# A minibinder for a MADF domain-containing protein

Target, a MADF domain-containing protein: MSSKLFDTIEFLKSYEEHPCLWNKTIPDFHNRLKRDAAEEQLLPISGLANIKELHAKIRSIRGTYNQEVAKINKSMRTGSGTSDIYKPKLQWFSYADSFLRKNVDLNMQTESNLVS

Starting binder: QEEEEEDEYGMTFDEAIDILARMVLRHANGDDKEINRVLREMLRDGYSEYWVKRTRKRIKELMAQ

Modelled complex:
């Protein structure tokens, strides 16, 4: 049980296998039955007690990831040189970025992004 | 800021923090030493320092009730 709290990489590996939960470009993303089934398969792997805990974990992971991407994007617009791009320190950022980046680009944070 | 909005599940940031705090308390069985151990493990796993800090704050609030 407690190991699930520090197994974000293992969680992400399983999460990645269920594109309906993260890939906004496929029809299954909007298919409630497909999403519910994926969550039922992901829940026991996560070691969490219920679906609400699963949603909270997904929320925290995606929120943390999105904040890191926002920092990168901000540094790209306000950086004075090529060497000052923000570099995330999260152990699991590069893994999450390997499959989640496209969703962030689709989000199109165009409102100066300074809000975040 | 995305943390203020509901996600695709209708869950706000504060609701997620409350759920995470209760999850930590359940794992630690309310024991302060175990709470601290779990929170340190969350930091080592790369959870955002902000999420861990907010979770700890919520745990203190729940234990004070």
């Amino acid at each position: 049980m407690s190991s699930k709290l520090f197994d974000t990489i293992e969680f992400l590996k399983s999460y990645e296998e269920h594109p309906c939960l993260w890939n906004k470009t496929i029809p299954d993303f909007h298919n409630r039955l497909k999403r519910d089934a994926a969550e039922e398969q992901l829940l026991p792997i996560s070691g969490l007690a219920n679906i609400k805990e699963l949603h909270a974990k997904i929320r925290s992971i995606r929120g943390t990831y999105n904040q890191e991407v926002a920092k990168i994007n901000k540094s790209m617009r306000t950086g004075s040189g090529t060497s000052d791009i923000y570099k995330p320190k999260l152990q699991w950022f590069s893994y999450a970025d390997s499959f989640l980046r496209k969703n962030v680009d689709l989000n199109m944070q165009t409102e100066s992004n300074l809000v975040s | 800021q995305e943390e203020e909005e509901e996600d695709e599940y209708g869950m706000t940031f504060d609701e997620a923090i409350d759920i995470l705090a209760r999850m930590v308390l359940r794992h630690a069985n309310g024991d302060d030493k175990e709470i601290n151990r779990v929170l340190r493990e969350m930091l080592r796993d790369g959870y955002s320092e902000y999420w861990v800090k907010r979770t700890r704050k919520r745990i203190k609030e729940l234990m004070a009730q």

None of these binders was made or assayed; all structures and binding effects were computed.

## Round 1: V38T

After V38T, the binder was predicted to bind as before. V38, in helix 2, had no stable target contact, whereas threonine lay against target L5 and F6. Elsewhere, binder V24 reached target F6 and binder Y47 hydrogen-bonded to target S60, but binder L20 left target A56. With no net gain, the starting design remained the incumbent.

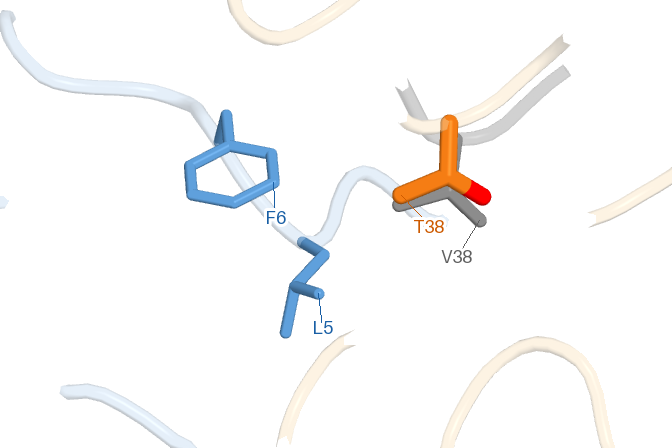
V38T beside target L5 and F6, with the old side chain gray, the new one orange and target residues blue. Only one of the repeated predictions is pictured each time, with dashes for its possible hydrogen bonds; the text goes by what most predictions agree on, which may be fewer bonds.

## Round 2: E3R

Under E3R, predicted binding was unaffected. The backbone of E3, in the N-terminal loop, had hydrogen-bonded to target R59. Arginine held no lasting contact, while binder Y47 gained a hydrogen bond to target S60. The mutation was dropped.

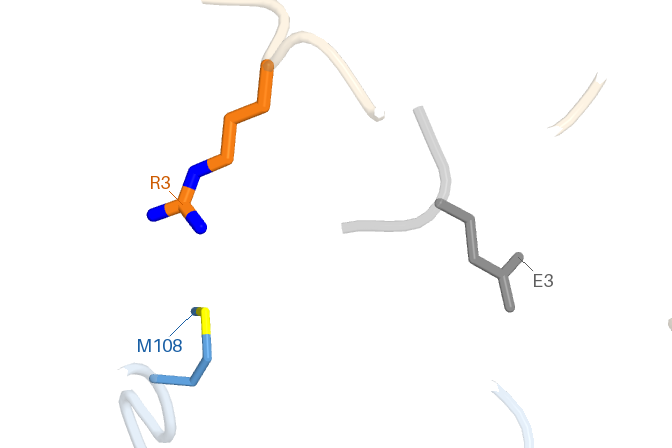
E3R with target M108, the old binder superposed on the new pose.

## Round 3: E2P

With E2P, modelled affinity was neither raised nor lowered. E2 had only grazed target R59, and proline made no persistent contact, so there was apparently little to lose. The incumbent stayed.

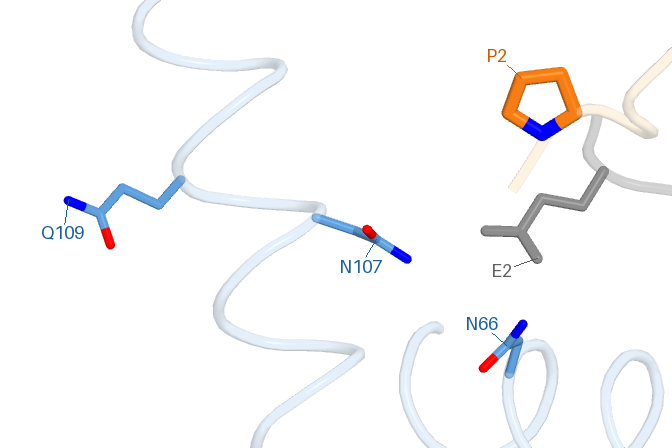
E2P with target N66, N107 and Q109.

## Round 4: E2T

The E2T variant was expected to bind on par with the incumbent and was not kept. Threonine brushed target R59 as glutamate had, suggesting that the negative charge here contributed little.

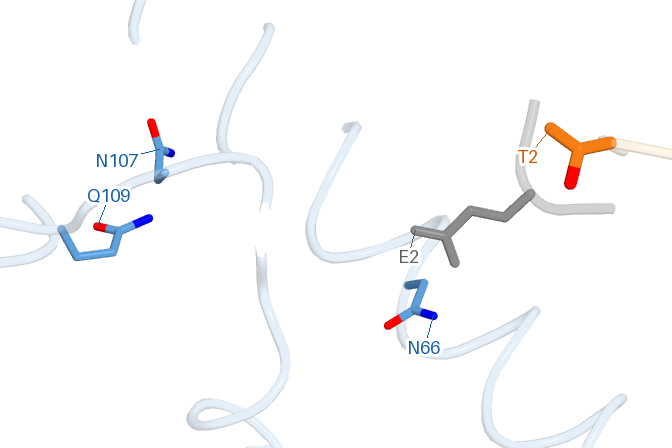
E2T with target N66, N107 and Q109.

## Round 5: E2D

After E2D, the binder likely bound as before, according to the prediction. The shorter acid kept the charge but lost the faint contact with target R59. E2 was retained.

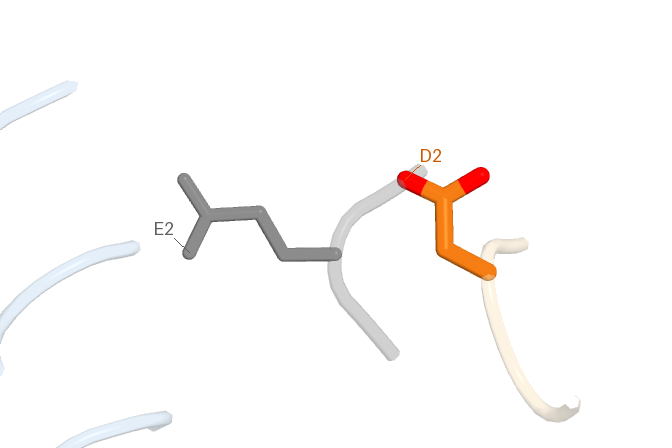
E2D, the old binder superposed on the new pose, with no target residue near enough to draw.

## Round 6: E8R

Under E8R, computed binding was worse. Loop residue E8 had rested against target F29 and formed a salt bridge with target R62. Arginine kept the F29 contact but lost the bridge and brought its positive charge close to target R35, a plausible source of repulsion. Binder W51 also left target R59. A new salt bridge from binder E6 to target R59 and a contact between binder V24 and target F6 did not compensate, so E8 stayed.

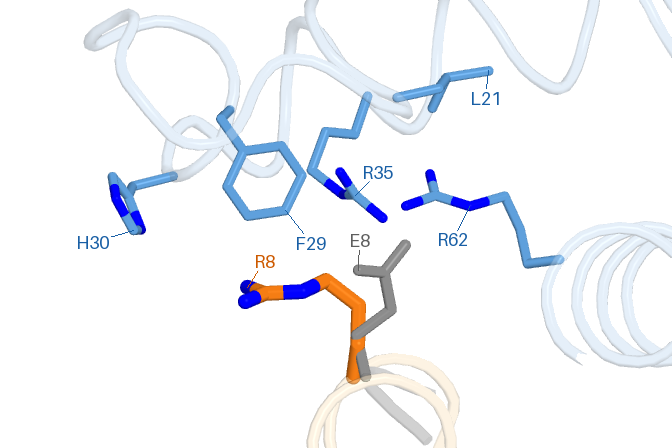
E8R among target L21, F29, H30, R35 and R62.

## Round 7: D45P

D45P left predicted affinity about level with the incumbent's. D45, in helix 2, had touched target F6 and T8 and hydrogen-bonded to T8. Proline instead made a backbone hydrogen bond to target W92. Binder M42 and Y47 gained contacts with target K57, and Y47 bonded to target S60, while binder M11 lost its backbone bond to target R59. These shifts seemed to cancel, and D45 was retained.

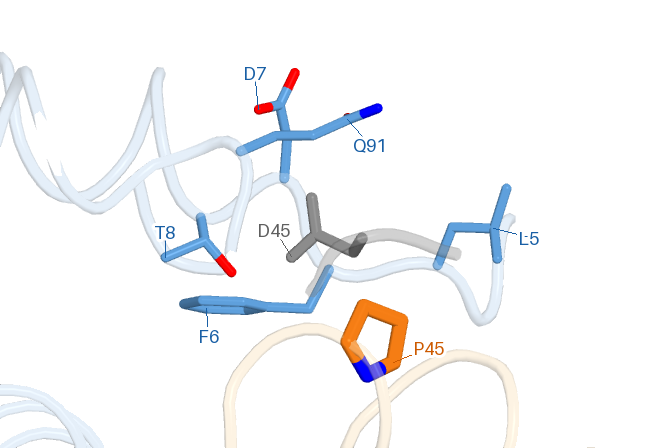
D45P with target L5, F6, D7, T8 and Q91.

## Round 8: I19L

The I19L variant was predicted to bind more weakly than the incumbent and was rejected. I19, in helix 1, had nestled against target K52, E53 and A56. Isoleucine's branching may have suited that surface, but the leucine variant could not be placed reliably on the target, so its contacts offered no explanation.

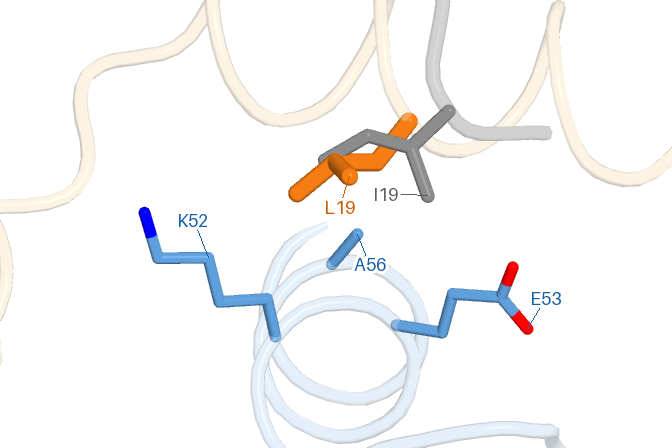
I19L with target K52, E53 and A56.

## Round 9: Y47L

After Y47L, the binder was predicted to bind much more tightly. Y47, in the loop after helix 2, had only skimmed target K57 and S60. Leucine settled against target S60 and I61, probably because a compact aliphatic side chain fitted where a long, polar-tipped ring could not. Binder M11 also gained contact with target R59, although binder D45 lost its contact with target F6 and a hydrogen bond to target T8. This variant became the incumbent.

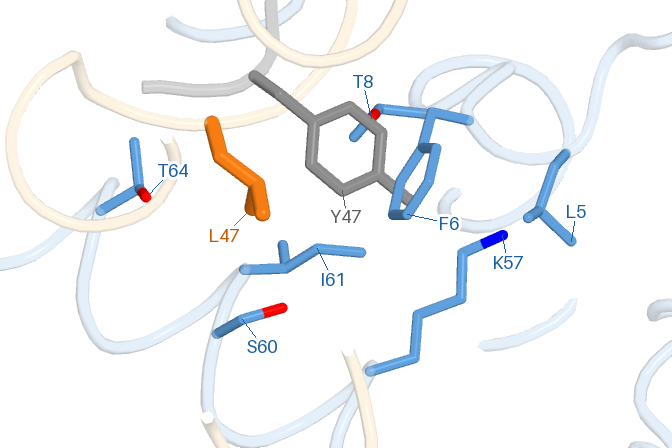
Y47L among target L5, F6, T8, K57, S60, I61 and T64.

## Round 10: M11F

Under M11F, modelled binding was far worse. Loop residue M11 had lain across target H55, A56 and R59, with a backbone hydrogen bond to R59. Phenylalanine kept H55 and A56 but lost both interactions with R59, and binder A16 lost R59 too. The rigid ring may have displaced an arginine that flexible methionine accommodated. M11 stayed.

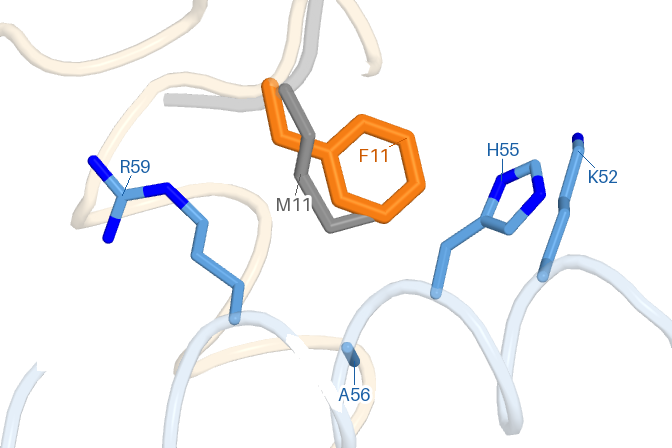
M11F with target K52, H55, A56 and R59.

## Round 11: D32E

With D32E, predicted affinity neither rose nor fell. Neither acid at this helix 2 position engaged the target consistently, and the mutation was set aside.

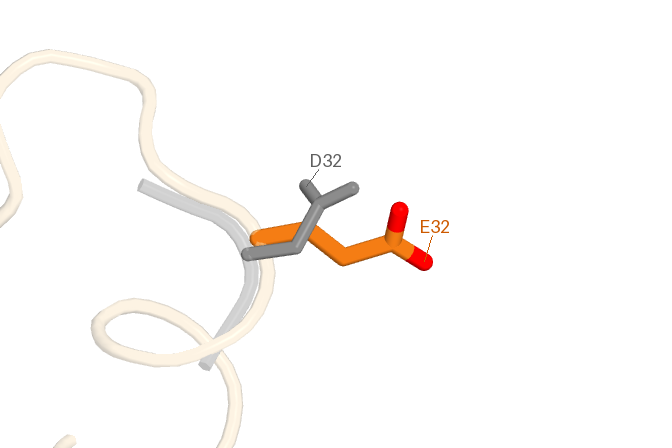
D32E, with no target residue close enough to show.

## Round 12: Y9N

The Y9N variant was expected to bind more strongly than the incumbent, and replaced it. Loop residue Y9 had hydrogen-bonded to target R35 and E39 and leaned on target H55. Asparagine kept the R35 bond and the H55 contact but gave up E39. Binder D7 gained a salt bridge to target R59, while the side chain of binder M11 stopped resting on that arginine. The smaller residue may have let the loop settle into this charge pairing.

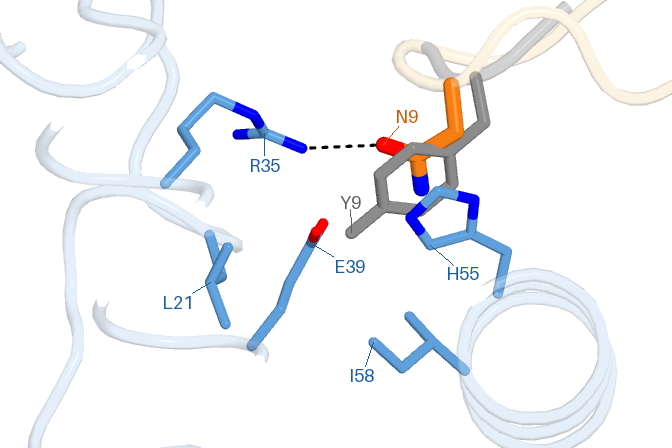
Y9N among target L21, R35, E39, H55 and I58.

## Round 13: L62I

After L62I, the binder was predicted to bind much as before. Neither isomer at this helix 3 position had a regular contact with the target, so L62 was left in place.

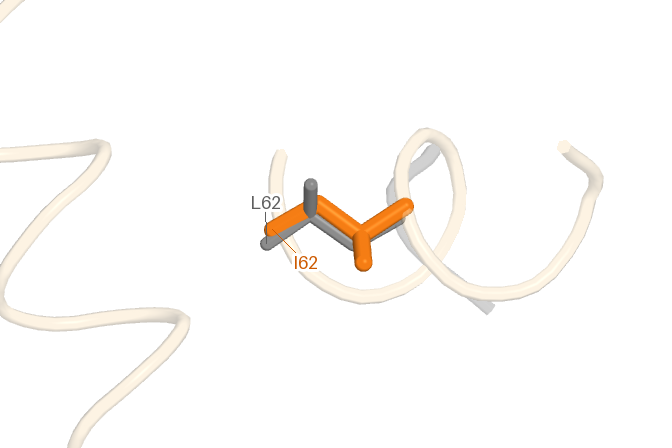
L62I, with no target residue within drawing range.

## Round 14: L47F

Under L47F, predicted binding was worse. In the incumbent, L47 touched target F6, S60 and I61; phenylalanine kept only the latter two. Binder G46 lost its backbone hydrogen bond to target W92, although binder D45 gained bonds to target T8. Since tyrosine had also fared worse than leucine, ring shape or bulk seemed a likelier problem than the hydroxyl alone. L47 stayed.

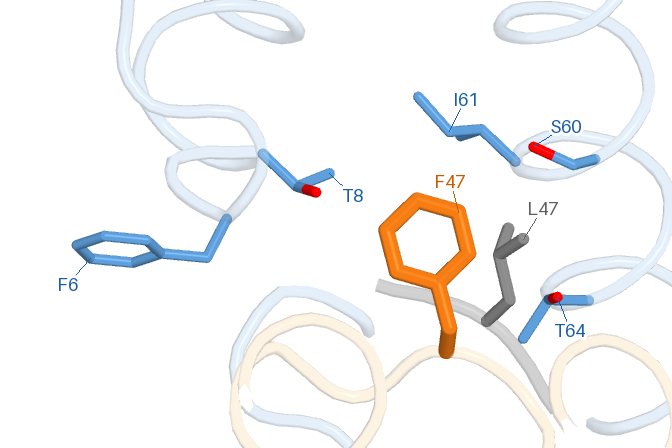
L47F with target F6, T8, S60, I61 and T64.

## Round 15: Q1N

Q1N did not move computed affinity appreciably. Neither amide at the binder's N-terminus held on to the target, and the incumbent was unchanged.

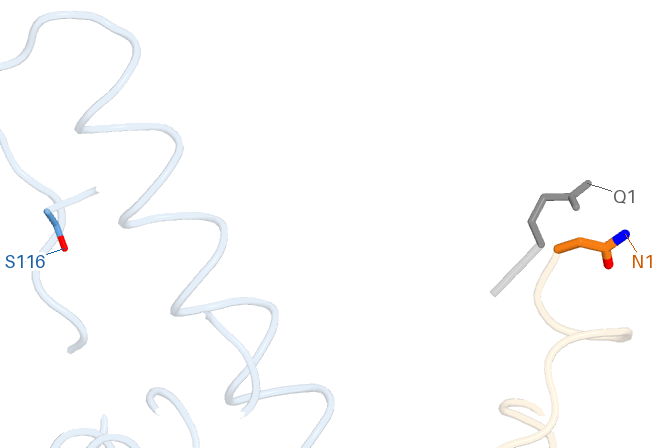
Q1N with target S116.

## Round 16: A16G

The A16G variant was predicted to bind far more weakly than the incumbent and was discarded. A16, in helix 1, had fitted against target A56 and R59, whereas glycine scarcely reached A56. Binder M11 regained contact with target R59, but binder G46 lost its bond to target W92. Removing the methyl group probably left a gap, and glycine may also have destabilized the helix.

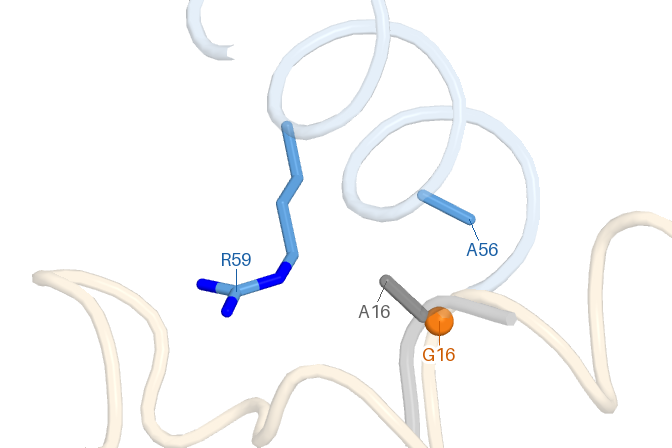
A16G with target A56 and R59.

## Round 17: M23Y

After M23Y, the binder was expected to bind about as before. M23, in helix 1, had spanned target L5, F6, L48 and E53, while tyrosine kept only L48 and E53. Binder M42 lost target F6, and binder G46 lost its bond to target W92. The contacts did not explain why these losses were tolerated. M23 was retained.

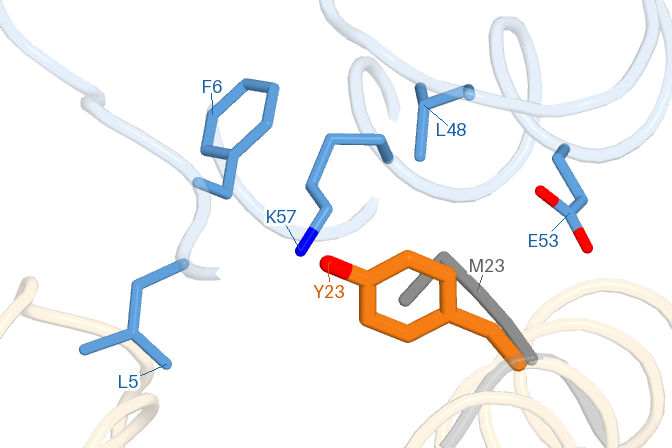
M23Y among target L5, F6, L48, E53 and K57.

## Round 18: L20D

Under L20D, modelled binding was far worse. L20, in helix 1, had covered target A56; aspartate instead formed a salt bridge with target K57. Binder V38 reached target L5, but binder M42, L47 and S48 lost interactions with target F6, S60 and T64, respectively. Placing a charge amid nonpolar packing probably cost more than the bridge returned. L20 stayed.

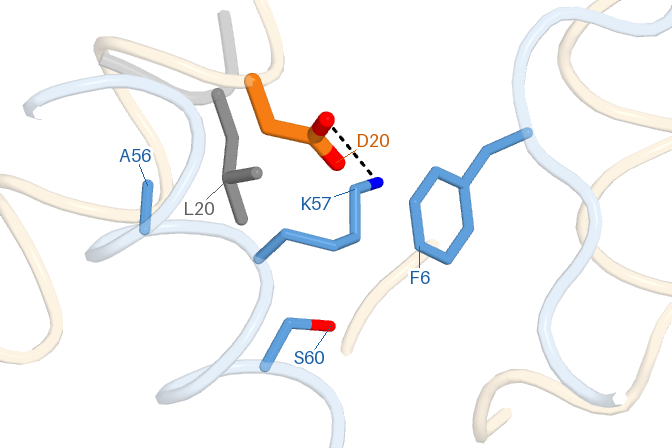
L20D with target F6, A56, K57 and S60.

## Round 19: E2Q

With E2Q, predicted affinity was neither raised nor lowered. Glutamine lost the marginal contact with target R59 and, like the other replacements here, was not adopted.

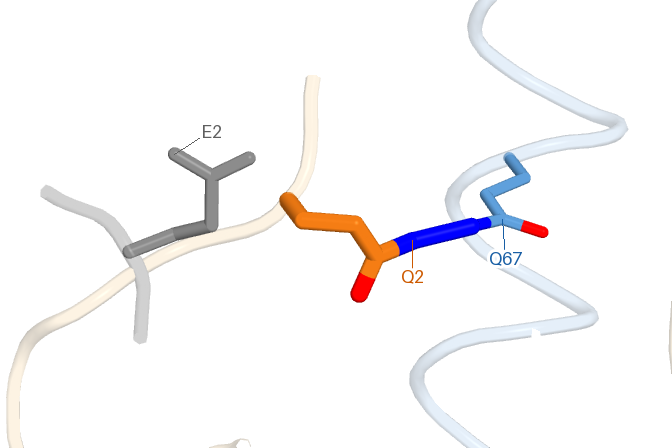
E2Q with target Q67, the old binder superposed on the new pose.

## The final design

The best design was the round 12 incumbent, carrying Y47L and Y9N. It was predicted to bind far better than the start, with a confidently modelled interface.

Final binder: QEEEEEDENGMTFDEAIDILARMVLRHANGDDKEINRVLREMLRDGLSEYWVKRTRKRIKELMAQ

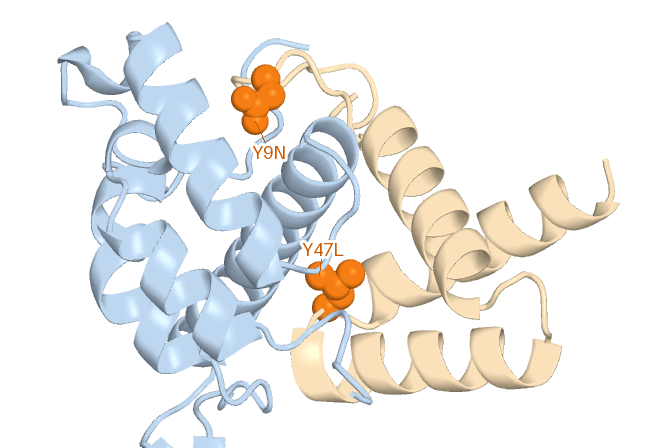
The final complex, with the target pale blue, the binder pale orange and the side chains mutated from the start as orange spheres.

## What the target wants from a binder

The predictions favored close, largely nonpolar packing along the target helix running from K52 to Q67. Around target A56, the preferred binder residues were flexible methionine at 11, alanine at 16, isoleucine at 19 and leucine at 20. Binder position 47 did best with leucine, against target F6, S60 and I61.

Near the target's arginines, the predictions favored acidic or small polar residues: binder N9 bonded to target R35, binder D7 paired with target R59, and glutamate beat arginine at binder position 8. The modelled interface also included a salt bridge from binder R26 to target E53, and contacts from binder S48 to target T64 and Q67 and from binder W51 to target R59, S60 and G63, though these binder positions were never varied.

The predictions argued against aromatic rings at binder positions 11 and 47, glycine at 16, leucine at 19, aspartate at 20 and positive charge at 8. The substitutions tried at binder positions 1, 2, 3, 23, 32, 38, 45 and 62 made little predicted difference.